# A helical minibinder against a DUF4019 domain

The site on this DUF4019 domain-containing protein, from a Betaproteobacteria bacterium, posed a problem of mixed chemistry. Aromatic and aliphatic side chains lay across its strands, bordered by helices, basic residues and a loop containing proline and glycine. A binder had to cover the greasy surface while leaving charges and backbone polar groups with suitable partners. Nothing here rests on binding measurements: structures and outcomes alike were predictions.

Target sequence: MIRSFRNRAQRSVAVICAAWLVAGFALAQDPKATAAQGAAREWLALADRADAQASWSAAGKKFQAAMPVTGWADALAKARTPMGSVKSRTIFKTDFTKSFPGAPDGDYALIVYTTRFANKAEGHETLTLERESDGKWRVVGYFIR

Starting binder, 76 residues: MEEARRLAERVLRRIEREYGDEDLIEYLLNMAGFFFAEEIEAAAALLAAGRREEAEEELYRGLEEIYRAAKEIYSQ

Here is the predicted structure of the unmutated complex.
């Protein structure tokens, strides 16, 4: 029976937008947000250098299981090379959720950046992080457009 | 397993043609093991049972729902 497809997708759809009208000002005071944003910043420094091995090695287990490092190197280059260097990067929002599309229930952070690149005046970077069993936030997704 | 992954990729390309978000679809394809692991496993079971049309139909339903949820997340 394939009902699990529907259940995962439906759980994922329900949650995403509700909190952030209210919580937008709590940027620096929330220890969970500070930890997730700090981990994201450290990881982005690796990706900004085009260091596929380091960024893959620092990513979470679900990221590494989804893609070998050679596939990541190709994806990172394809996503970032046309953009050029980062000129500025600003957090637009940070959301937390227990469910994420296509993933088991867990502790997820979604961090959206507004980023100026040398070749793109307004880009958007979205990092998904998971708090792993050791309590550390690690990247499990990076999308840029 | 390999056959099921290829079927999921074909289904995502159908969704791309319908909804037109190539960048998001490419990201989802790259991360298929993360986004669609259960869906691919279920499709593999149906394919092994000789139920290819049902495998494709159920993949389309599941992948479309995940695509729409991802589009809500990544279109901000």
């Amino acid at each position: 029976m394939i009902r699990s497809f529907r259940n995962r997708a439906q759980r994922s759809v329900a949650v995403i937008c509700a909190a952030w009208l209210v919580a937008g000002f709590a940027l620096a005071q929330d220890p969970k947000a500070t930890a997730a944003q700090g981990a994201a910043r450290e990881w982005l420094a690796l990706a900004d250098r085009a260091d596929a091995q380091a960024s893959w090695s620092a990513a979470g287990k679900k990221f590494q299981a989804a893609m070998p490092v050679t596939g990541w190197a190709d994806a990172l280059a394809k996503a970032r090379t046309p953009m050029g260097s980062v000129k500025s990067r600003t957090i637009f929002k940070t959301d937390f959720t227990k469910s994420f599309p296509g993933a088991p229930d867990g502790d997820y952070a979604l961090i959206v950046y507004t980023t100026r690149f040398a070749n793109k005046a307004e880009g958007h970077e979205t990092l998904t992080l998971e708090r792993e069993s050791d309590g550390k936030w690690r990247v499990v997704g990076y999308f840029i457009r | 397993m390999e056959e099921a992954r290829r079927l999921a990729e074909r289904v995502l390309r159908r969704i791309e043609r319908e909804y037109g978000d190539e960048d998001l679809i490419e990201y989802l394809l790259n991360m298929a093991g993360f986004f669609f692991a259960e869906e691919i496993e279920a499709a593999a079971a149906l394919l092994a049972a000789g139920r290819r049309e049902e495998a494709e139909e159920e993949l389309y339903r599941g992948l479309e729902e995940i695509y729409r949820a991802a589009k809500e997340i990544y279109s901000q």

At the start, binder helix 2 laid Asp23, Leu24 and Tyr27 against target Phe143, Met31 against target Phe63, and Phe34 and Phe35 against target Phe100. Just before that helix, binder Asp21 formed a salt bridge with target Arg145. From helix 3, Ile73 reached target Phe100, Pro101 and Leu110, while Tyr74 met target Thr126 and Phe143.

## Helix 3 and the aromatic face of helix 2

The first design, E72R in helix 3, came out ahead of the start in the prediction. Neither the glutamate nor the arginine kept up a contact with the target, although the binder shifted in its seat. The charge reversal may have acted indirectly, but the contacts did not explain the gain. This design became the current lead.

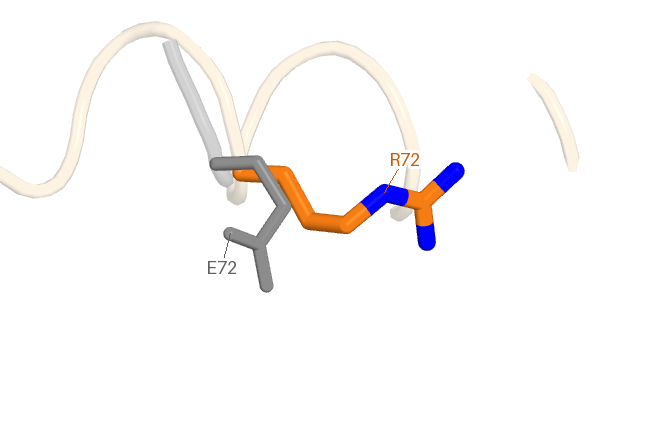
Close-up of E72R, with no target residue near enough to draw; in the close-ups, old side chains are gray, new ones orange and target residues blue. Each close-up shows one of several predicted models, with close polar atoms joined by dashes; the discussion ignores those that don't recur across predictions.

F35R+Q76K fell far behind the current lead. In helix 2, Arg35 still lay against target Phe100, as the phenylalanine had, and added a hydrogen bond to the backbone of target Pro101. Binder Ile66 also gained packing on that loop. At the binder's C terminus, Gln76 had hydrogen-bonded to target Lys93 and rested on target Val112, whereas Lys76 only grazed target His124. Losing either the aromatic ring or the glutamine's contacts could have outweighed the additions.

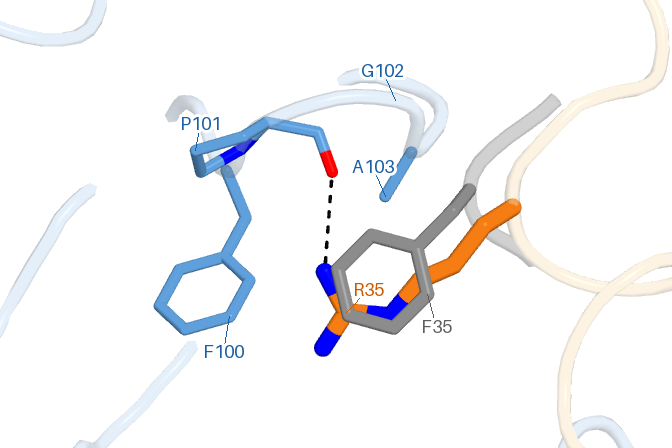
F35R with target Phe100, Pro101, Gly102 and Ala103, the old binder superposed on the new pose.

With F34Y+S75A, the prediction put the design far behind. Binder Phe34 had nestled among target Lys62, Phe100, Ala103 and Val140, while Ser75, at the end of helix 3, had only brushed target Arg145. The variant could not be placed reliably. A tyrosine hydroxyl might be costly in those largely nonpolar surroundings, but its effect was not separated from that of the alanine.

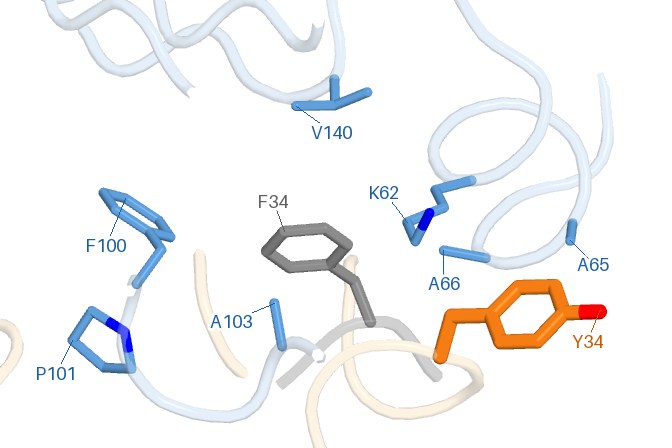
F34Y, overlaid on the earlier design's pose, with target Lys62, Ala65, Ala66, Phe100, Pro101, Ala103 and Val140.

D23P+F34W also came out far behind. Binder Asp23 had lain against target Phe143 near the start of helix 2, and no dependable binding geometry emerged to show what either replacement did. Proline removed a charge and restricted the backbone, while tryptophan required more room than binder Phe34. Either could have been responsible.

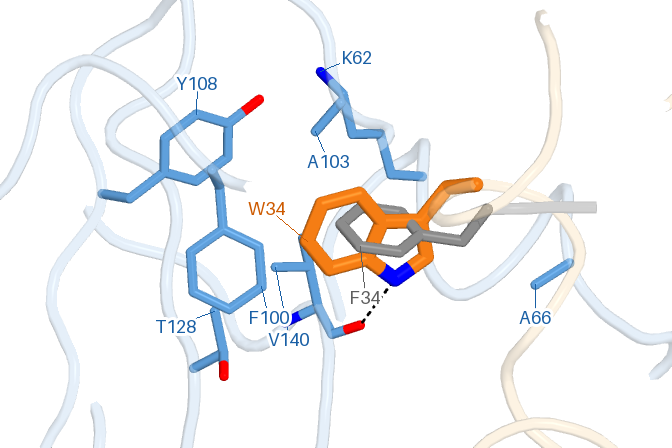
F34W among target Lys62, Ala66, Phe100, Ala103, Tyr108, Thr128 and Val140.

The helix 2 pair Y27K+N30F finished far behind in the prediction. Binder Tyr27 had leaned on target Tyr142 and Phe143, but Lys27 met target Ala66 instead, and the binder sat differently. Binder Asn30 had only skimmed target Ala66, Met67 and Ala75, whereas Phe30 pressed on target Lys62 and made a backbone-to-backbone hydrogen bond with target Gly141. The new arrangement was probably a poor exchange for aromatic packing on the strand, whichever mutation drove it.

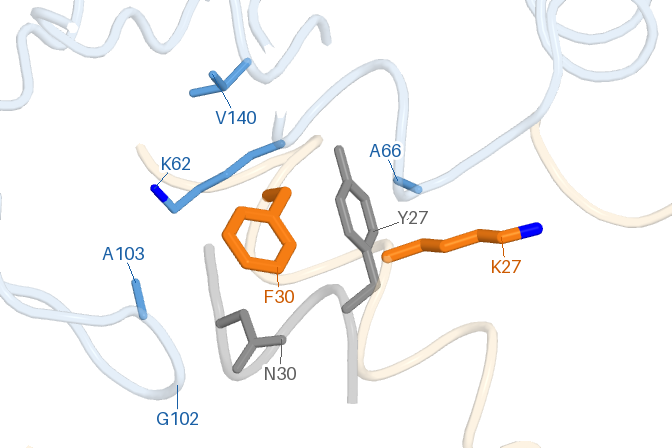
Y27K+N30F with target Lys62, Ala66, Gly102, Ala103 and Val140, the old binder superposed on the new pose.

R6E+A70Q came out far ahead in the prediction. Position 6, in binder helix 1, made no lasting target contact with either charge. In helix 3, Ala70 had scarcely reached target Pro101, but Gln70 lay against target Phe100 and Pro101 and hydrogen-bonded to the proline's backbone. Binder Ile66 gained packing on target Gly102, while binder Phe34 lost its contact with target Phe100.

Glutamine plausibly suited this loop because its methylenes could cover the rings while its amide donated to a backbone carbonyl. That made it the more visible explanation, although neither mutation was tested alone. Both joined E72R in the current lead.

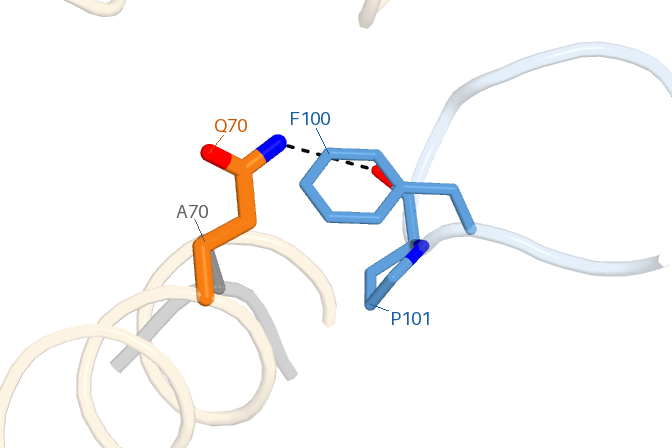
A70Q beside target Phe100 and Pro101.

## The middle of helix 2

Against this lead, Y27I+M31F landed far behind. Binder Tyr27 had covered target Gly141, Tyr142 and Phe143, and binder Met31 had fitted against target Phe63 and Met67. No trustworthy placement was found for the variant. A branched isoleucine may have lacked the reach of tyrosine, or a rigid phenyl ring may have fitted badly where methionine could bend.

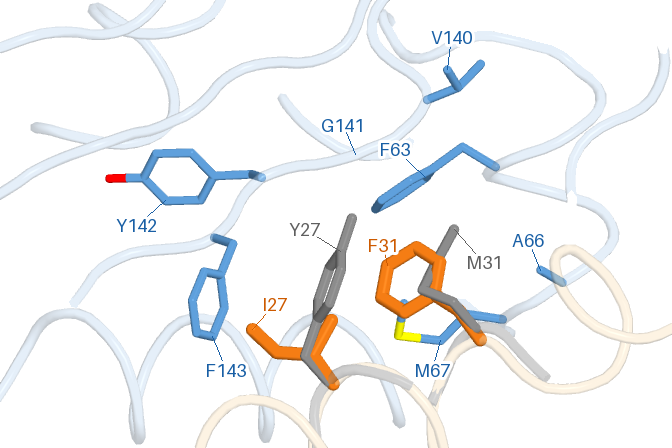
Y27I+M31F, overlaid on the earlier design's pose, with target Phe63, Ala66, Met67 and Val140 through Phe143.

M31G+F34Y trailed the current lead by a wide margin. Gly31 gave up the methionine's packing on target Phe63 and Met67, leaving only a glancing contact with target Ala66. Tyr34 kept the phenylalanine's partners, target Lys62, Ala103 and Val140. Glycine's missing side chain and low helix propensity offered a likely explanation, but both designs containing F34Y had fared badly, so the hydroxyl remained a suspect too.

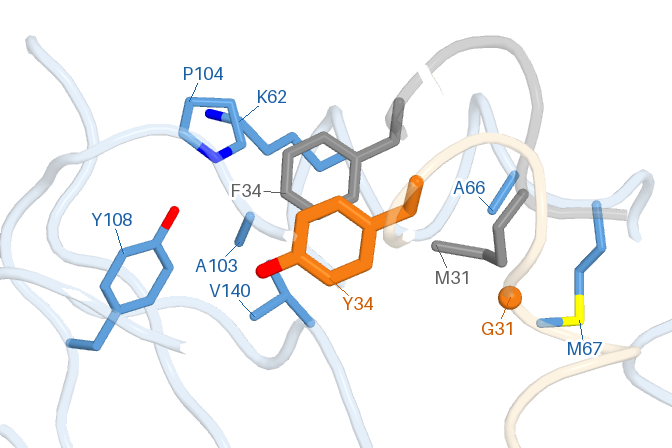
M31G+F34Y with target Lys62, Ala66, Met67, Ala103, Pro104, Tyr108 and Val140.

The prediction placed Y27F+E38L far behind. The first mutation removed just the hydroxyl from the ring lying on target Gly141 through Phe143. The second put a greasy side chain further along helix 2, where Glu38 had no persistent target partner. With the variant's position uncertain, the contacts could not say which change mattered.

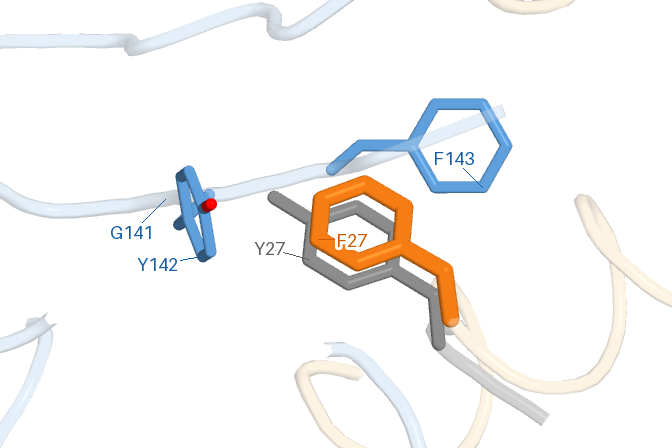
Y27F against target Gly141, Tyr142 and Phe143.

## The loop before helix 2

D21N, on its own, came out far behind. Binder Asp21 had formed a salt bridge with target Arg145, whereas Asn21 held no steady contact. Because asparagine is nearly the same size and shape as aspartate, the comparison pointed to the negative charge as the useful feature.

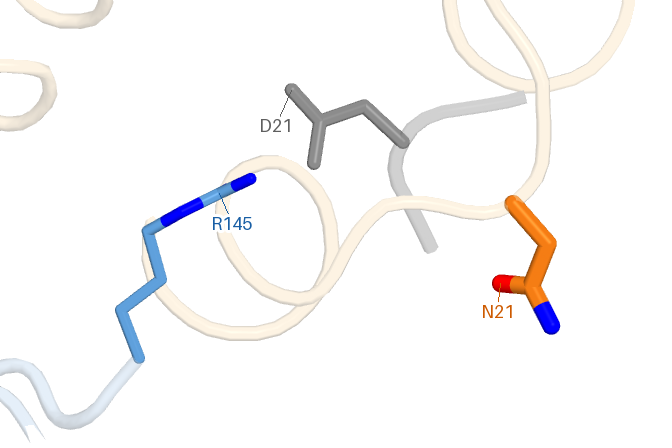
D21N with target Arg145.

D21K likewise ended far behind in the prediction. It replaced the acidic partner of target Arg145 with a positive side chain, and the complex could no longer be modelled with confidence. Repulsion may have contributed, although the asparagine result suggested that losing the salt bridge was damaging enough.

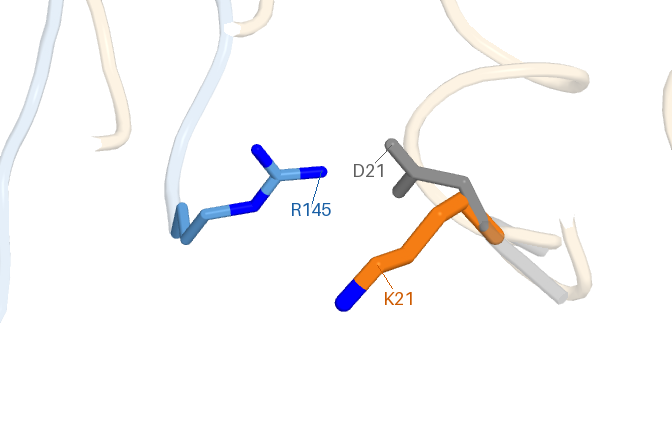
D21K, overlaid on the earlier design's pose, with target Arg145.

## The flanks of helix 2

A32K+E38G moved ahead of the current lead in the prediction. Neither helix 2 position engaged the target consistently, before or after. Elsewhere, however, binder Tyr27 gained a hydrogen bond to the backbone of target Tyr142. A change in charge or flexibility may have let the helix settle differently, though that was an inference and neither mutation could take the credit alone. Both were carried forward.

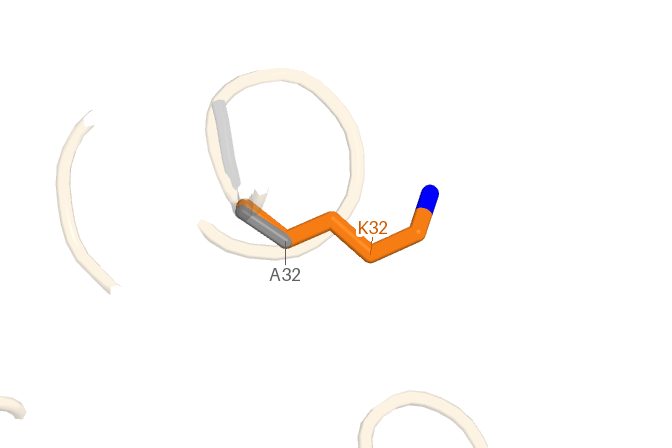
A32K, with no target residue near enough to draw.

E26Y came out about level with the new lead. Binder Glu26, which had formed a salt bridge with target Lys78 in the starting design, by now hardly touched it. Tyr26 rested on target Ala75 and Lys78, but a salt bridge that the lead made between binder Asp23 and target Arg145 disappeared. Gain and loss may have cancelled, and the mutation was not kept.

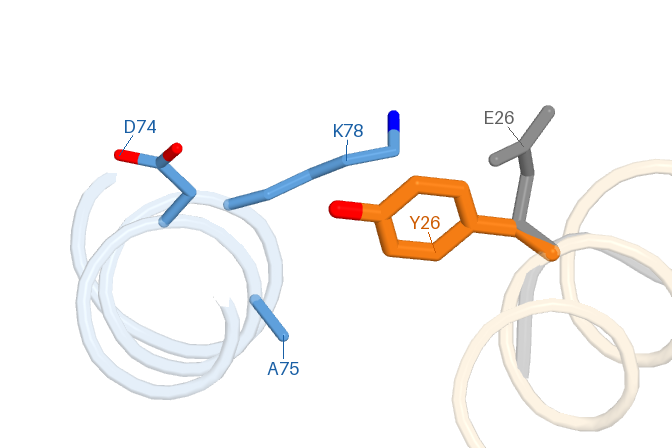
E26Y beside target Asp74, Ala75 and Lys78.

## The target's terminal strand and Phe100 loop

D23W dropped far behind in the prediction. Binder Asp23 had combined packing on target Phe143 with a salt bridge to target Arg145. Trp23 lay against both but could not pair with the charge. Binder Asp21 also lost its salt bridge, Leu24 its packing on target Phe143, and Tyr27 its hydrogen bond to target Tyr142.

In exchange, binder Phe35 reached target Gly102, and binder Tyr74 gained packing on target Phe100 and a backbone hydrogen bond to target Arg145. The bulky indole apparently disturbed interactions worth more than those it brought.

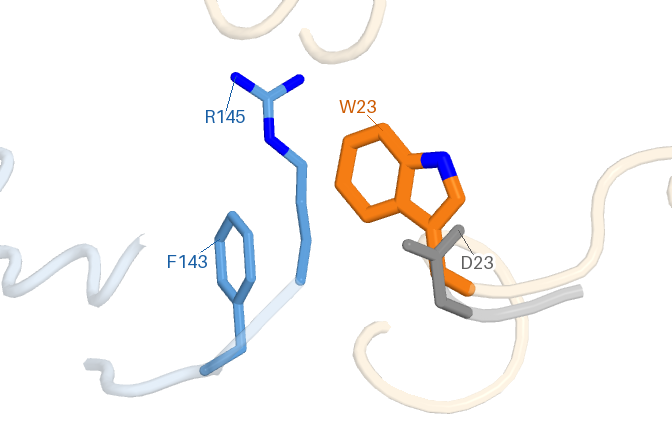
D23W with target Phe143 and Arg145, the old binder superposed on the new pose.

D21S left the design far behind the current lead. Ser21 found no lasting partner in place of the aspartate's salt bridge, and binder Asp23 lost its own bridge to target Arg145. Further away, binder Phe34 came off target Pro104 and binder Ile73 off target Leu110, although binder Tyr74 gained a backbone hydrogen bond to the arginine. As with asparagine, polarity without charge seemed insufficient in this loop.

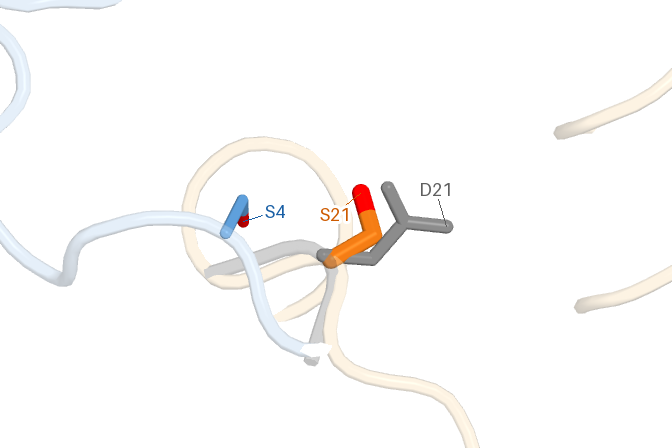
D21S with target Ser4, the old binder superposed on the new pose.

For D23N+I66E, the predicted result was far behind as well. Asn23 stayed on target Phe143 but traded the salt bridge for a hydrogen bond to the backbone of target Ile144. In helix 3, Glu66 kept the isoleucine's packing on target Pro101 and Gly102 and hydrogen-bonded to the glycine's backbone. Binder Phe34 gained contact with target Tyr108, while binder Gln70 came off target Phe100. The cost could have come from removing a charge near the arginine, partly burying one against the loop, or both.

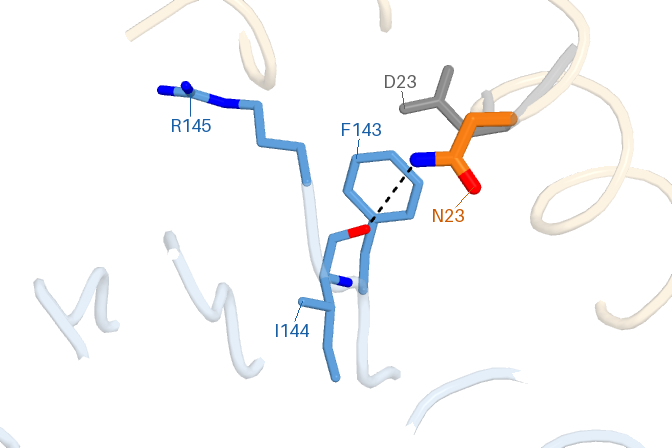
D23N with target Phe143, Ile144 and Arg145, the old binder superposed on the new pose.

F35W+Y74M came out far behind in the prediction. Locally, little changed: Trp35 still met target Phe100, and Met74 retained the tyrosine's packing on target Thr126 and Phe143 while adding a backbone hydrogen bond to target Arg145. Binder Tyr27, Met31 and Gln76 even gained contacts with target Gly141, Ala66 and Lys93, respectively. However, binder Asp21 and Asp23 lost their salt bridges, and binder Tyr27 its hydrogen bond to target Tyr142. Those distant losses may explain the result, though they could not be traced to one mutation.

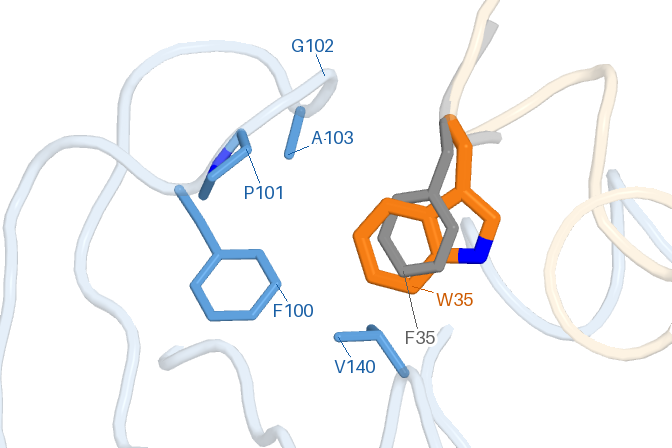
F35W with target Phe100, Pro101, Gly102, Ala103 and Val140.

## The interface as a whole

The best design overall was R6E+A32K+E38G+A70Q+E72R. It came out far ahead of the start in the prediction, and its interface was modelled with confidence.

Final sequence: MEEARELAERVLRRIEREYGDEDLIEYLLNMKGFFFAGEIEAAAALLAAGRREEAEEELYRGLEEIYRAQKRIYSQ

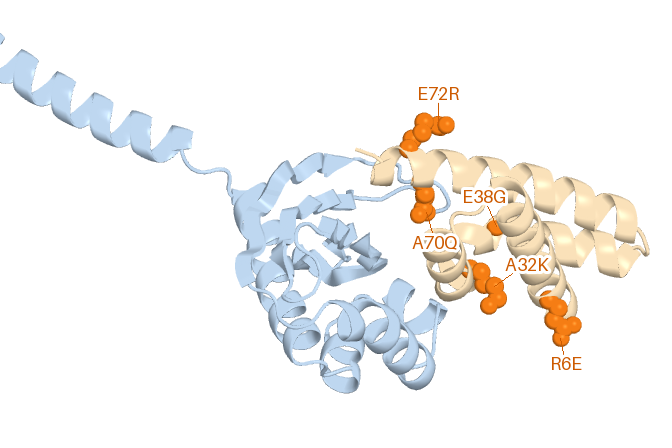
The whole final complex, with the target pale blue, the binder pale orange and side chains that differ from the start shown as orange spheres.

The predictions favored a binder that met target Arg145 with negative charge. The evidence was clearest for binder Asp21, where every replacement was tested alone and fell far behind, and the results supported an aspartate at position 23 too. Beside these acids, the favored design placed aliphatic Leu24 and aromatic Tyr27 on target Phe143, with the tyrosine also hydrogen-bonding to the strand. Flexible Met31 covered target Phe63, and the phenyl rings of binder Phe34 and Phe35 met target Val140 and the Phe100 loop.

From helix 3, that target loop was best served by nonpolar Ile66, Ala69 and Ile73 around Gln70, a side chain able both to pack and to hydrogen-bond to backbone. Binder Tyr74 covered target Thr126 and Phe143. These packing preferences were less certain, since they rested on paired mutations or on modelled contacts alone.

The predictions argued against neutralizing or reversing the acids facing the arginine, and against the combinations tried that enlarged, trimmed or added polarity to the packing face of helix 2. Extra contacts did not make up for losing the Asp21 salt bridge, whereas some changes outside the contact surface did improve predicted binding.